# Shaping a nanobody against XisI

The surface this nanobody covered on XisI, a protein from Armatimonadota, was made of helices, strands and the loops between them. It offered aromatic and aliphatic side chains alongside charged ones, most of them acidic.

The target sequence: MKTVDELREAIRVVFAEWEKLPRLPSHWNVVGVSDTAHDRYTLNHINYKNDRYDSSLLAHLEIRDGKIWILTDNTEEGVATDLVREGVPKSLIVLGFYIPATREAGEFAVA

The starting nanobody, 125 residues long: EVQLVESGGGLVQPGGSLRLSCAASGVTGRIIVMGWFRQAPGKGREFVATHLPYFLGGRTNYADSVKGRFTISRDNAGNSVYLQMNSLRAEDTAVYYCLFVTRDRGGSGKFYTYWGQGTQVTVSS

Co-folded model of the target and the binder:
Amino acid sequence: MKTVDELREAIRVVFAEWEKLPRLPSHWNVVGVSDTAHDRYTLNHINYKNDRYDSSLLAHLEIRDGKIWILTDNTEEGVATDLVREGVPKSLIVLGFYIPATREAGEFAVA
Amino acid sequence: EVQLVESGGGLVQPGGSLRLSCAASGVTGRIIVMGWFRQAPGKGREFVATHLPYFLGGRTNYADSVKGRFTISRDNAGNSVYLQMNSLRAEDTAVYYCLFVTRDRGGSGKFYTYWGQGTQVTVSS
């Protein structure tokens, strides 16, 4: 069983790994933004092209009632996979981008 | 062990063309970023071109100094990256290095950056 602080640390470690992607001359990078006061976490990629910035959401996570809710996941393999690698039990992860019926058919928590 | 081998460098006259290749061996993860950098004598390493995966924008990017003259591409198997260099100029003379970023999806999930050893391109009359 994981405490809320252990869930926060798992998210921090996952985001830190994504942030290791090298900065390239299109000024893209991957940036994690963490609001631990409200337990809201986003992973973003930033591009710079033609004298303007563009940012896109890779993942949006929240901690609710002792579980990590994934509300958006535009990563290829899935952020849930990253969290499981860091030791977060599947029972503490909710794929919030699915409706509950779909979540009931899967391996993660329904709510 | 991951190894990157560049080839295709050489001596060419101004206005000429060369095609560089970079092949990766020993890759156990997924190659997600491919790129080319160069270093001229007495200068730092500078960016030339990159190829990014779909979830990072899915596009090719070029240094302003090479736009319209150089083209980055990859093979369908994904283990090789190419740089087609047209309309070559003296200022393109440099050692060209390829870069791969991989992700160990079958194990740790970590990202790794690898550099090749370089291939010399010389543009001279």

All structures and outcomes here were computed, and none was confirmed by experiment. Numbering runs sequentially along each chain and follows no antibody scheme. Each round mutated the best design so far, the incumbent; mutated residues are always the binder's, and the residues they touch are the target's.

## CDR2 and the charged edge under CDR3

Round 1 put leucine in place of Pro53, a CDR2 residue with no consistent hold on the target. The result was a better predicted binder and became the incumbent. Leu53 only grazed the target's Glu76, but the nanobody settled differently: its Tyr54 now lay against Trp18, Leu21 and Val30, while its Phe55 left Trp18 and Glu76. Removing proline's backbone constraint may have let the loop reseat.

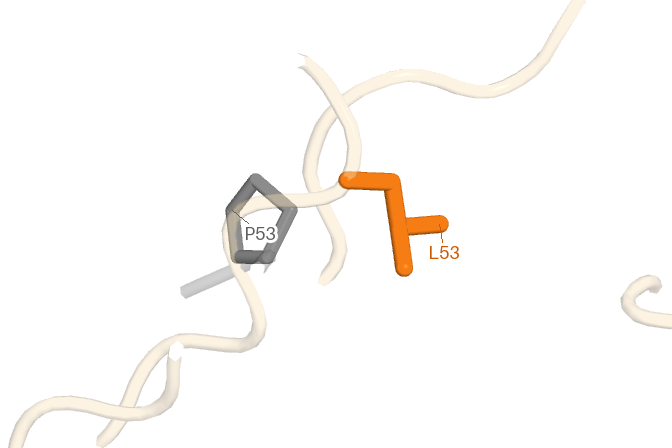
Leucine in place of Pro53, with no target residue near enough to draw; close-ups show old side chains in gray, new ones in orange and target residues in blue. Throughout, dashed lines are the polar contacts of just the one model drawn; some don't hold up in repeat predictions, and the text doesn't count them.

Round 2 tried histidine in place of Arg103 and tyrosine in place of Gly109, both in CDR3. The arginine had formed salt bridges with the target's Glu77 and Asp82, close to the like-charged Arg85; the glycine had brushed Glu17 and Arg85. This pair made a poorer predicted binder. Tyr109 rested on Glu17 and Arg85, but His103 held nothing consistently. Histidine is shorter and mostly uncharged, so the lost salt bridges may explain the decline, even though the binder's Arg105 picked up Asp82.

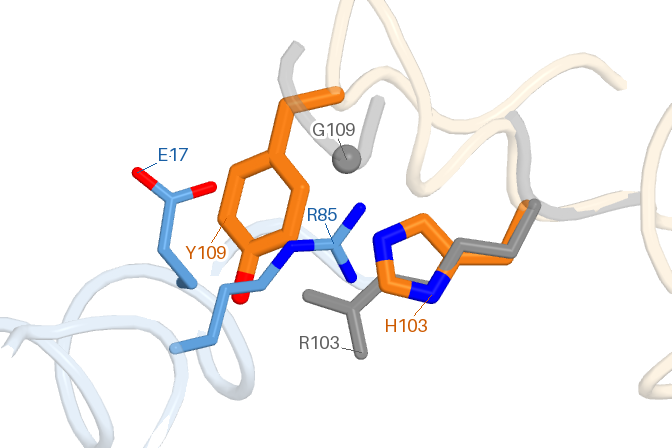
Tyrosine in place of Gly109 and histidine in place of Arg103, near target Glu17 and Arg85, with the old binder laid onto the new pose.

In round 3 came lysine in place of both Leu56 and Ser108. Leu56 had leaned on the target's Asn74 and Glu76, with a backbone hydrogen bond to Asn74, while Ser108 had skimmed Arg85. A better predicted binder emerged, and both lysines were kept. Lys56 preserved the Asn74 contacts and added a hydrogen bond to the backbone of Asp73; Lys108 lightly touched Arg85 and Glu86. An amine plausibly suited this polar loop, though neither mutation was tested alone.

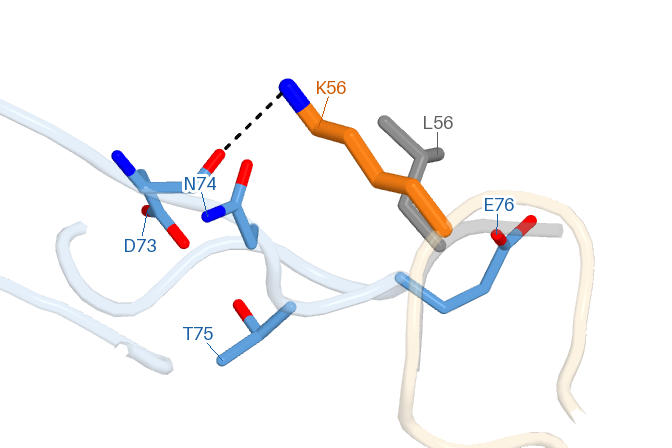
Lysine in place of Leu56, beside target Asp73, Asn74, Thr75 and Glu76.

## The hydrophobic patch and its borders

Round 4 combined phenylalanine in place of Tyr54, serine in place of Gly106 and leucine in place of Thr113. Tyr54 had sat against the target's Trp18, Leu21 and Leu58, hydrogen bonding to His45 and, backbone to backbone, to Glu76. Gly106 had no regular partner, and Thr113 touched Pro22.

The trio gave a better predicted binder and took over as incumbent. Phe54 traded the His45 hydrogen bond for close packing, Ser106 stayed free, and Leu113 covered Leu24 as well as Pro22. The binder's Thr50 and Asn61 gained hydrogen bonds to His27 and Asn47, respectively. Extra nonpolar coverage may have helped, but the credit could not be divided.

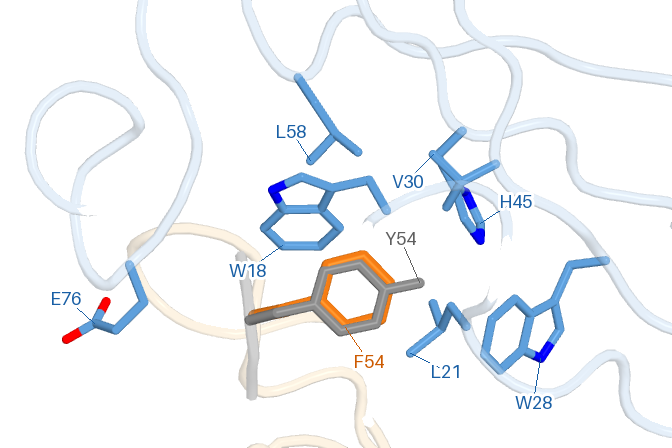
Phenylalanine in place of Tyr54, among target Trp18, Leu21, His45, Leu58 and Glu76.

Round 5 moved to CDR1, with alanine in place of Gly29, which lacked a stable contact, and isoleucine in place of Val33, which touched the target's Trp28. Predicted binding was about the same, so the incumbent stayed. Ala29 found no partner and Ile33 met Leu21 instead, while the binder's Phe47 and Thr50 took up Trp28. The contacts seemed merely redistributed.

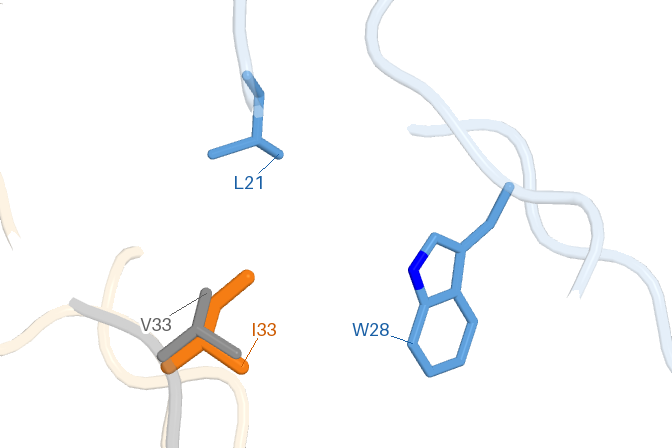
Isoleucine in place of Val33, near target Leu21 and Trp28.

Round 6 placed leucine in place of Phe55 and lysine in place of Gly57. The ring had covered the target's His45, Ser56 and Leu58, and the glycine's backbone had hydrogen bonded to Glu76. The variant was a poorer predicted binder. Leu55 retained only Leu58, Lys57 made no lasting contact, and several neighboring hydrogen bonds vanished. Either the loss of a broad ring or the loss of glycine's flexibility could have unsettled the loop.

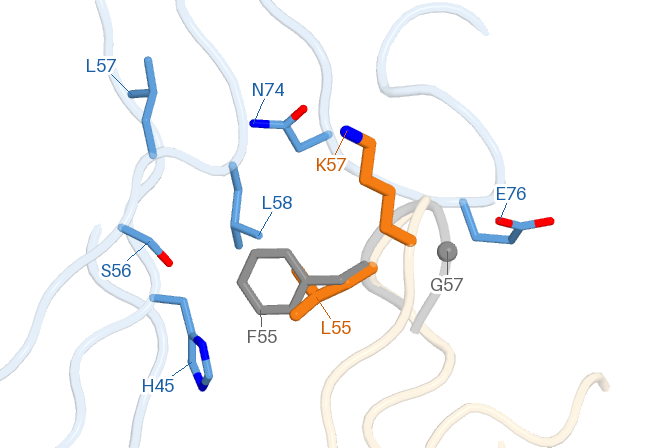
Leucine in place of Phe55 and lysine in place of Gly57, near target His45, Ser56, Leu58 and Glu76.

Round 7 brought tyrosine in place of Leu52, leucine in place of Phe111 and isoleucine in place of Leu113. Leu52 had touched the target's Trp28 and His45; Phe111 had spanned Trp18, Leu21 and Pro22; Leu113 had covered Pro22 and Leu24. Together they made a far poorer predicted binder. Tyr52 kept the same partners, but Leu111 lost Trp18 and Pro22, despite a new backbone hydrogen bond to Glu17, and Ile113 lost Leu24. Thinner hydrophobic coverage by CDR3 was the likely cost.

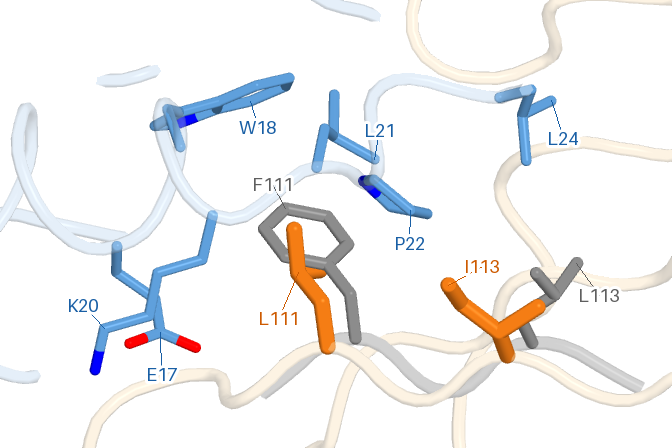
Leucine in place of Phe111 and isoleucine in place of Leu113, by target Trp18, Leu21, Pro22 and Leu24.

For round 8, the mutations were glutamate in place of Leu53, glutamine in place of Gly107 and serine in place of Phe111. The first two positions had only grazed the target's Glu76 and Arg85, respectively, whereas Phe111 lay across Trp18, Leu21 and Pro22. Again the design was a much poorer predicted binder. Glu53 and Gln107 remained peripheral, and little Ser111 no longer reached Trp18. That gap probably mattered, though an acid near Glu76 may also have hurt.

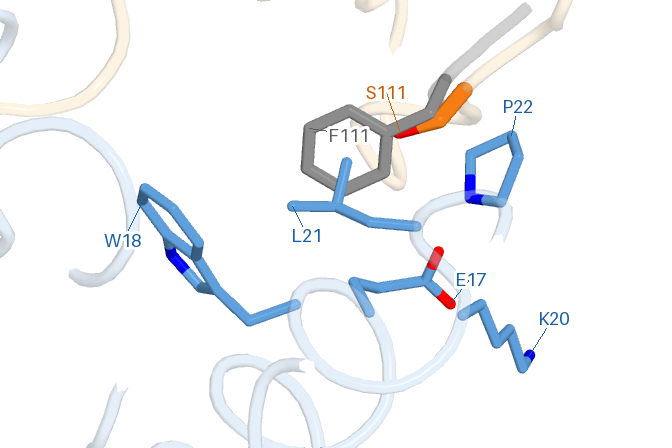
Serine in place of Phe111, facing target Trp18, Leu21 and Pro22.

Round 9 tested alanine in place of Leu53, at the fringe of the target's Glu76, and tyrosine in place of Phe54, which nestled among Trp18, Leu21, His45 and Leu58. It was neither a better nor a poorer predicted binder, and was set aside. Ala53 still brushed Glu76, while Tyr54 kept most of the packing and hydrogen bonded to Trp28 and His45. Apparently either ring fitted, and position 53 did not need leucine's bulk.

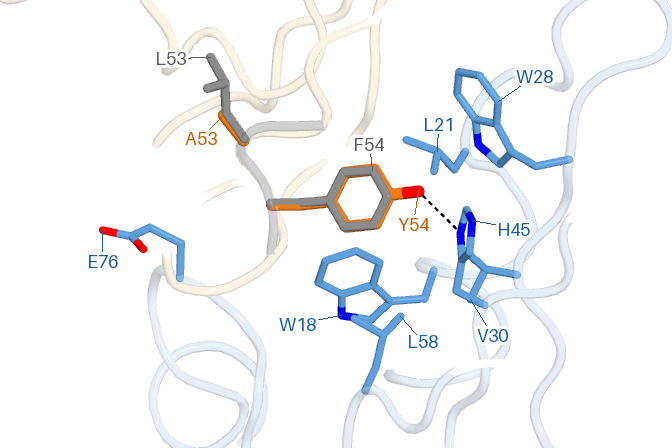
Tyrosine in place of Phe54 and alanine in place of Leu53, with target Trp18, Leu21, Trp28, His45 and Leu58.

## The rim under CDR3 and CDR1

Round 10 put threonine in place of Gly109, which had skimmed the target's Arg85. Predicted binding hardly moved, and the incumbent stood. Thr109 hydrogen bonded to Glu17. Meanwhile the binder's Arg103 let go of Trp18 and Asp82, and its Arg105 formed salt bridges with Glu77 and Asp82, so gains and losses may have cancelled.

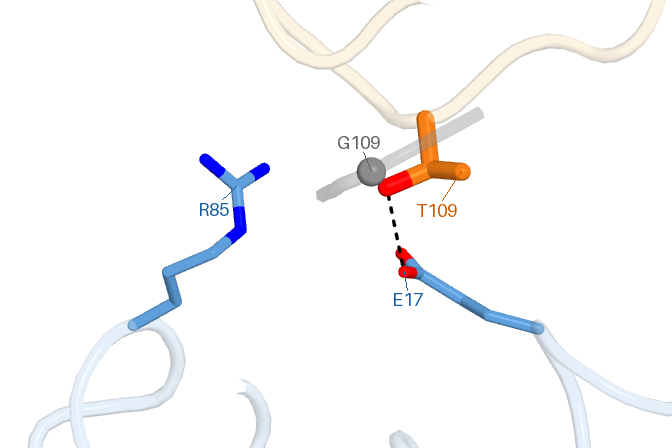
Threonine in place of Gly109, near target Glu17 and Arg85.

Round 11 isolated alanine in place of Gly29, a residue without a dependable target contact. This was an equivalent predicted binder and was not kept. Ala29 also stayed clear of the target, which probably left its methyl group little to contribute.

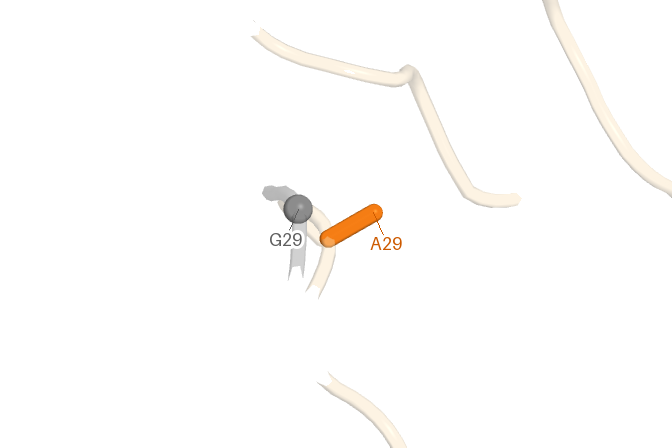
Alanine in place of Gly29, with no target residue close enough to draw.

## The faces of Trp18, His45 and Leu58

Round 12 paired tyrosine in place of Phe54, the ring among the target's Trp18, Leu21, His45 and Leu58, with phenylalanine in place of Leu113, which covered Pro22 and Leu24. The combination was a far poorer predicted binder. Tyr54 stayed seated, but Phe113 swapped Leu24 for Leu21, and the binder's framework Phe37 lost Pro25. Since round 9 had tolerated Tyr54, the larger residue at 113 was the likelier cause.

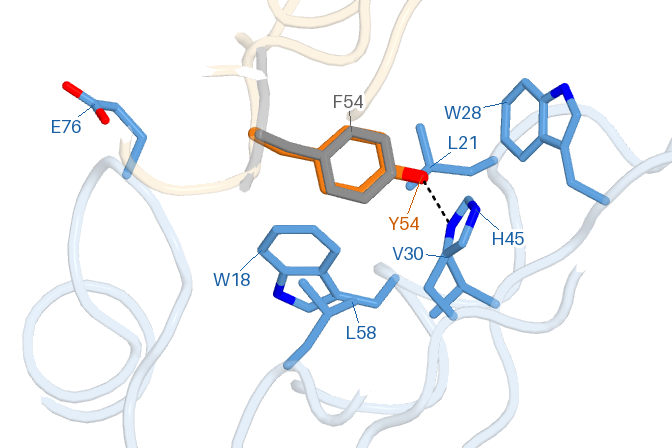
Tyrosine in place of Phe54, surrounded by target Trp18, Leu21, Val30, His45 and Leu58.

Round 13 tried only glutamine in place of Phe55, the ring over the target's His45, Ser56 and Leu58. That single mutation made a poorer predicted binder. Gln55 hydrogen bonded to His45 and still touched Leu58, but lost Ser56, and the binder's Gly57 lost its bond to Glu76. Read with round 6, this suggested that the site favored a broad aromatic face.

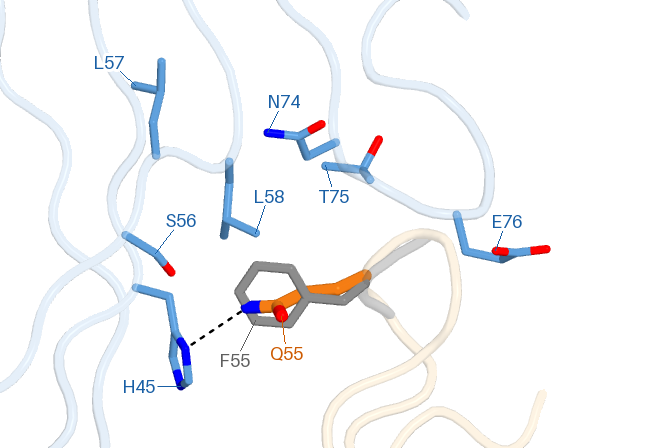
Glutamine in place of Phe55, beside target His45, Ser56 and Leu58.

In round 14, isoleucine went in place of Leu52 and leucine in place of Phe54. Between them, the old residues had covered the target's Trp18, Leu21, Trp28, His45 and Leu58. What resulted was a much poorer predicted binder. Ile52 merely grazed His45, and Leu54 kept only Leu58 and the backbone bond to Glu76. Both were still hydrophobic, so shape and reach were probably what they lacked.

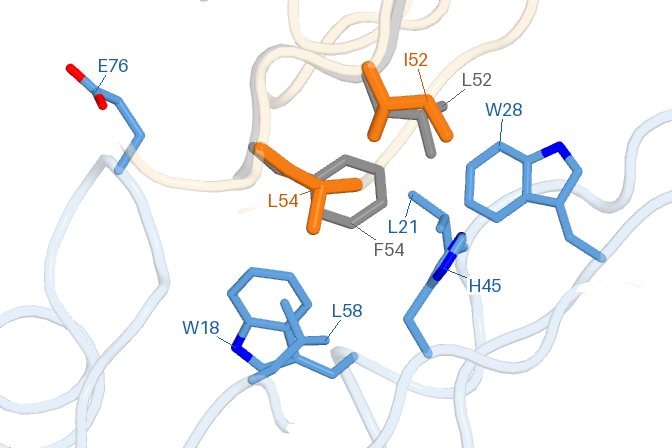
Leucine in place of Phe54 and isoleucine in place of Leu52, near target Trp18, Leu21, Trp28, His45 and Leu58.

Round 15 introduced threonine in place of Phe54, isoleucine in place of Phe55 and leucine in place of Phe111. These rings had collectively covered the target's Trp18, Leu21, Pro22, His45, Ser56 and Leu58. The design was a far poorer predicted binder. It could not be placed reliably on the target, so no new contacts could be read; presumably too much aromatic surface had gone at once.

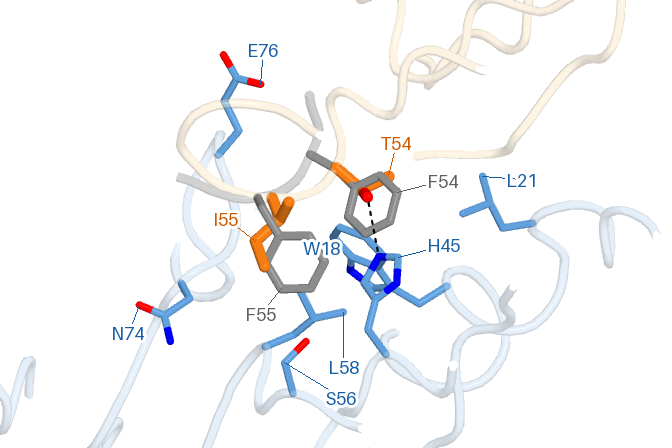
Threonine in place of Phe54 and isoleucine in place of Phe55, with target Trp18, Leu21, His45, Ser56 and Leu58.

Round 16 used histidine in place of Gly57, whose backbone bonded to the target's Glu76, and isoleucine in place of Phe111, which lay on Trp18, Leu21 and Pro22. This too proved a much poorer predicted binder. His57 only brushed Glu76. Ile111 kept Leu21 and gained a backbone bond to Glu17, but lost Trp18 and Pro22. With both loops loosened, either mutation could have been responsible.

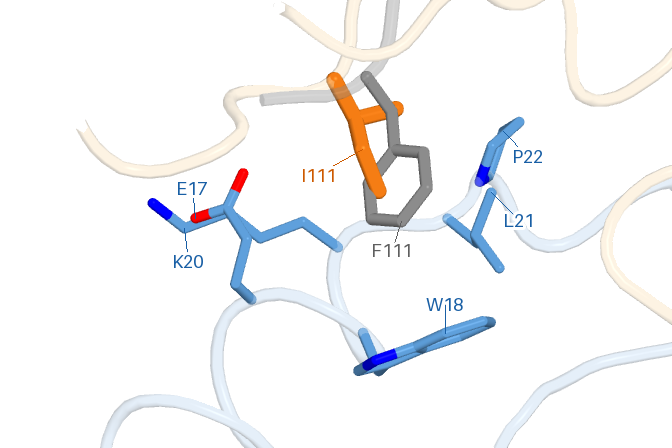
Isoleucine in place of Phe111, near target Glu17, Trp18, Leu21 and Pro22.

Round 17 stayed within CDR3: isoleucine in place of Leu99, tyrosine in place of Lys110 and leucine in place of Phe111. Leu99 had rested on the target's Leu24, Lys110 had skimmed Glu17, and Phe111 had bridged Trp18, Leu21 and Pro22. The outcome was a far poorer predicted binder. Ile99 drew back from Leu24, Tyr110 remained marginal, and Leu111 touched just Lys20 and Leu21. Losing Trp18 at position 111 again looked costly, though that mutation was never made alone.

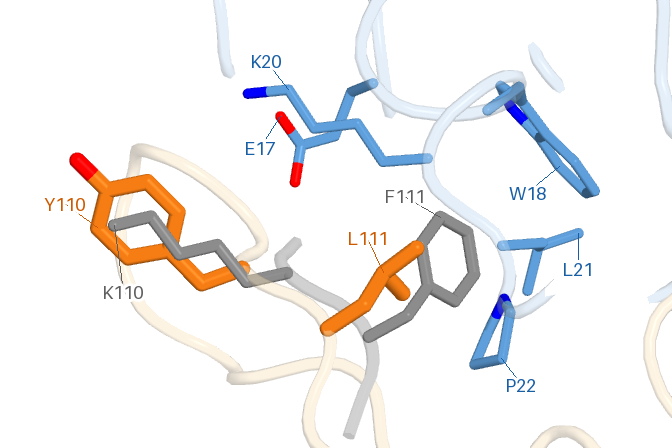
Leucine in place of Phe111 and tyrosine in place of Lys110, by target Glu17, Trp18, Lys20, Leu21 and Pro22.

## The Asp73 loop and Trp28

Round 18 set isoleucine in place of Lys56 and serine in place of Lys108. Lys56 had hydrogen bonded to the backbones of the target's Asp73 and Asn74, and Lys108 now lay against Glu17. The pair yielded a poorer predicted binder. Ile56 held Asn74 and touched Thr75 but lost the Asp73 bond, while Ser108 had no consistent partner. Echoing round 3, this suggested that at least one lysine was useful.

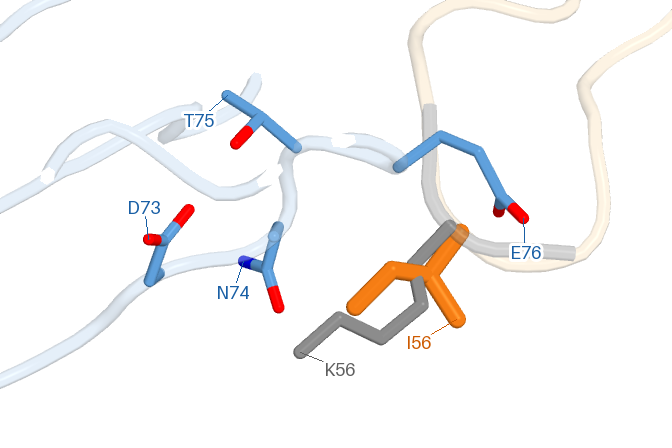
Isoleucine in place of Lys56, beside target Asp73, Asn74, Thr75 and Glu76.

Round 19 put methionine in place of Leu52, which touched the target's Trp28 and His45. It came out as a comparable predicted binder, leaving the incumbent unchanged. Met52 kept His45, and the binder's Thr50 took over Trp28 while losing its bond to His27, perhaps an even exchange.

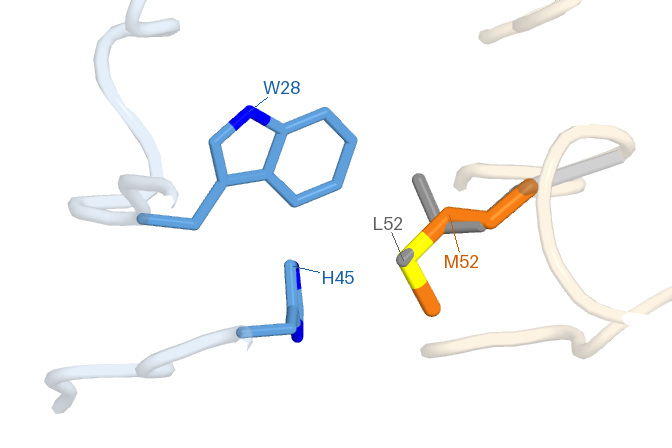
Methionine in place of Leu52, near target Trp28 and His45.

## What the surface favors

The best design overall came from round 4, carrying Leu53, Phe54, Lys56, Ser106, Lys108 and Leu113. It was a far better predicted binder than the start, with a confidently modelled interface.

Its sequence: EVQLVESGGGLVQPGGSLRLSCAASGVTGRIIVMGWFRQAPGKGREFVATHLLFFKGGRTNYADSVKGRFTISRDNAGNSVYLQMNSLRAEDTAVYYCLFVTRDRSGKGKFYLYWGQGTQVTVSS

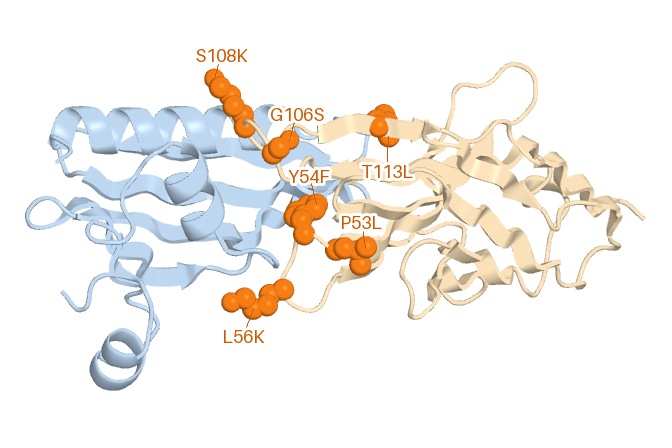
The final complex, with the target pale blue, the binder pale orange and side chains that differ from the start as orange spheres.

The predictions favor a binder that covers the target's hydrophobic patch with rings: phenylalanine or tyrosine at binder position 54 against Trp18, Leu21, His45 and Leu58, phenylalanine at 55 over His45, Ser56 and Leu58, and phenylalanine at 111 across Trp18, Leu21 and Pro22. Leucine at 113 suits the target's Pro22 and Leu24, and leucine or methionine at 52 suits its His45.

Around that core, they favor Lys56 and Gly57 on the binder for hydrogen bonds to the target's Asp73 loop, and an arginine reaching its Glu77 and Asp82, although much of this evidence came from combined mutations. Binder positions 29 and 109 tolerated small substitutions. The predictions argue against proline at 53, a bulky ring at 113 and, above all, smaller aliphatic or polar side chains in place of the central rings.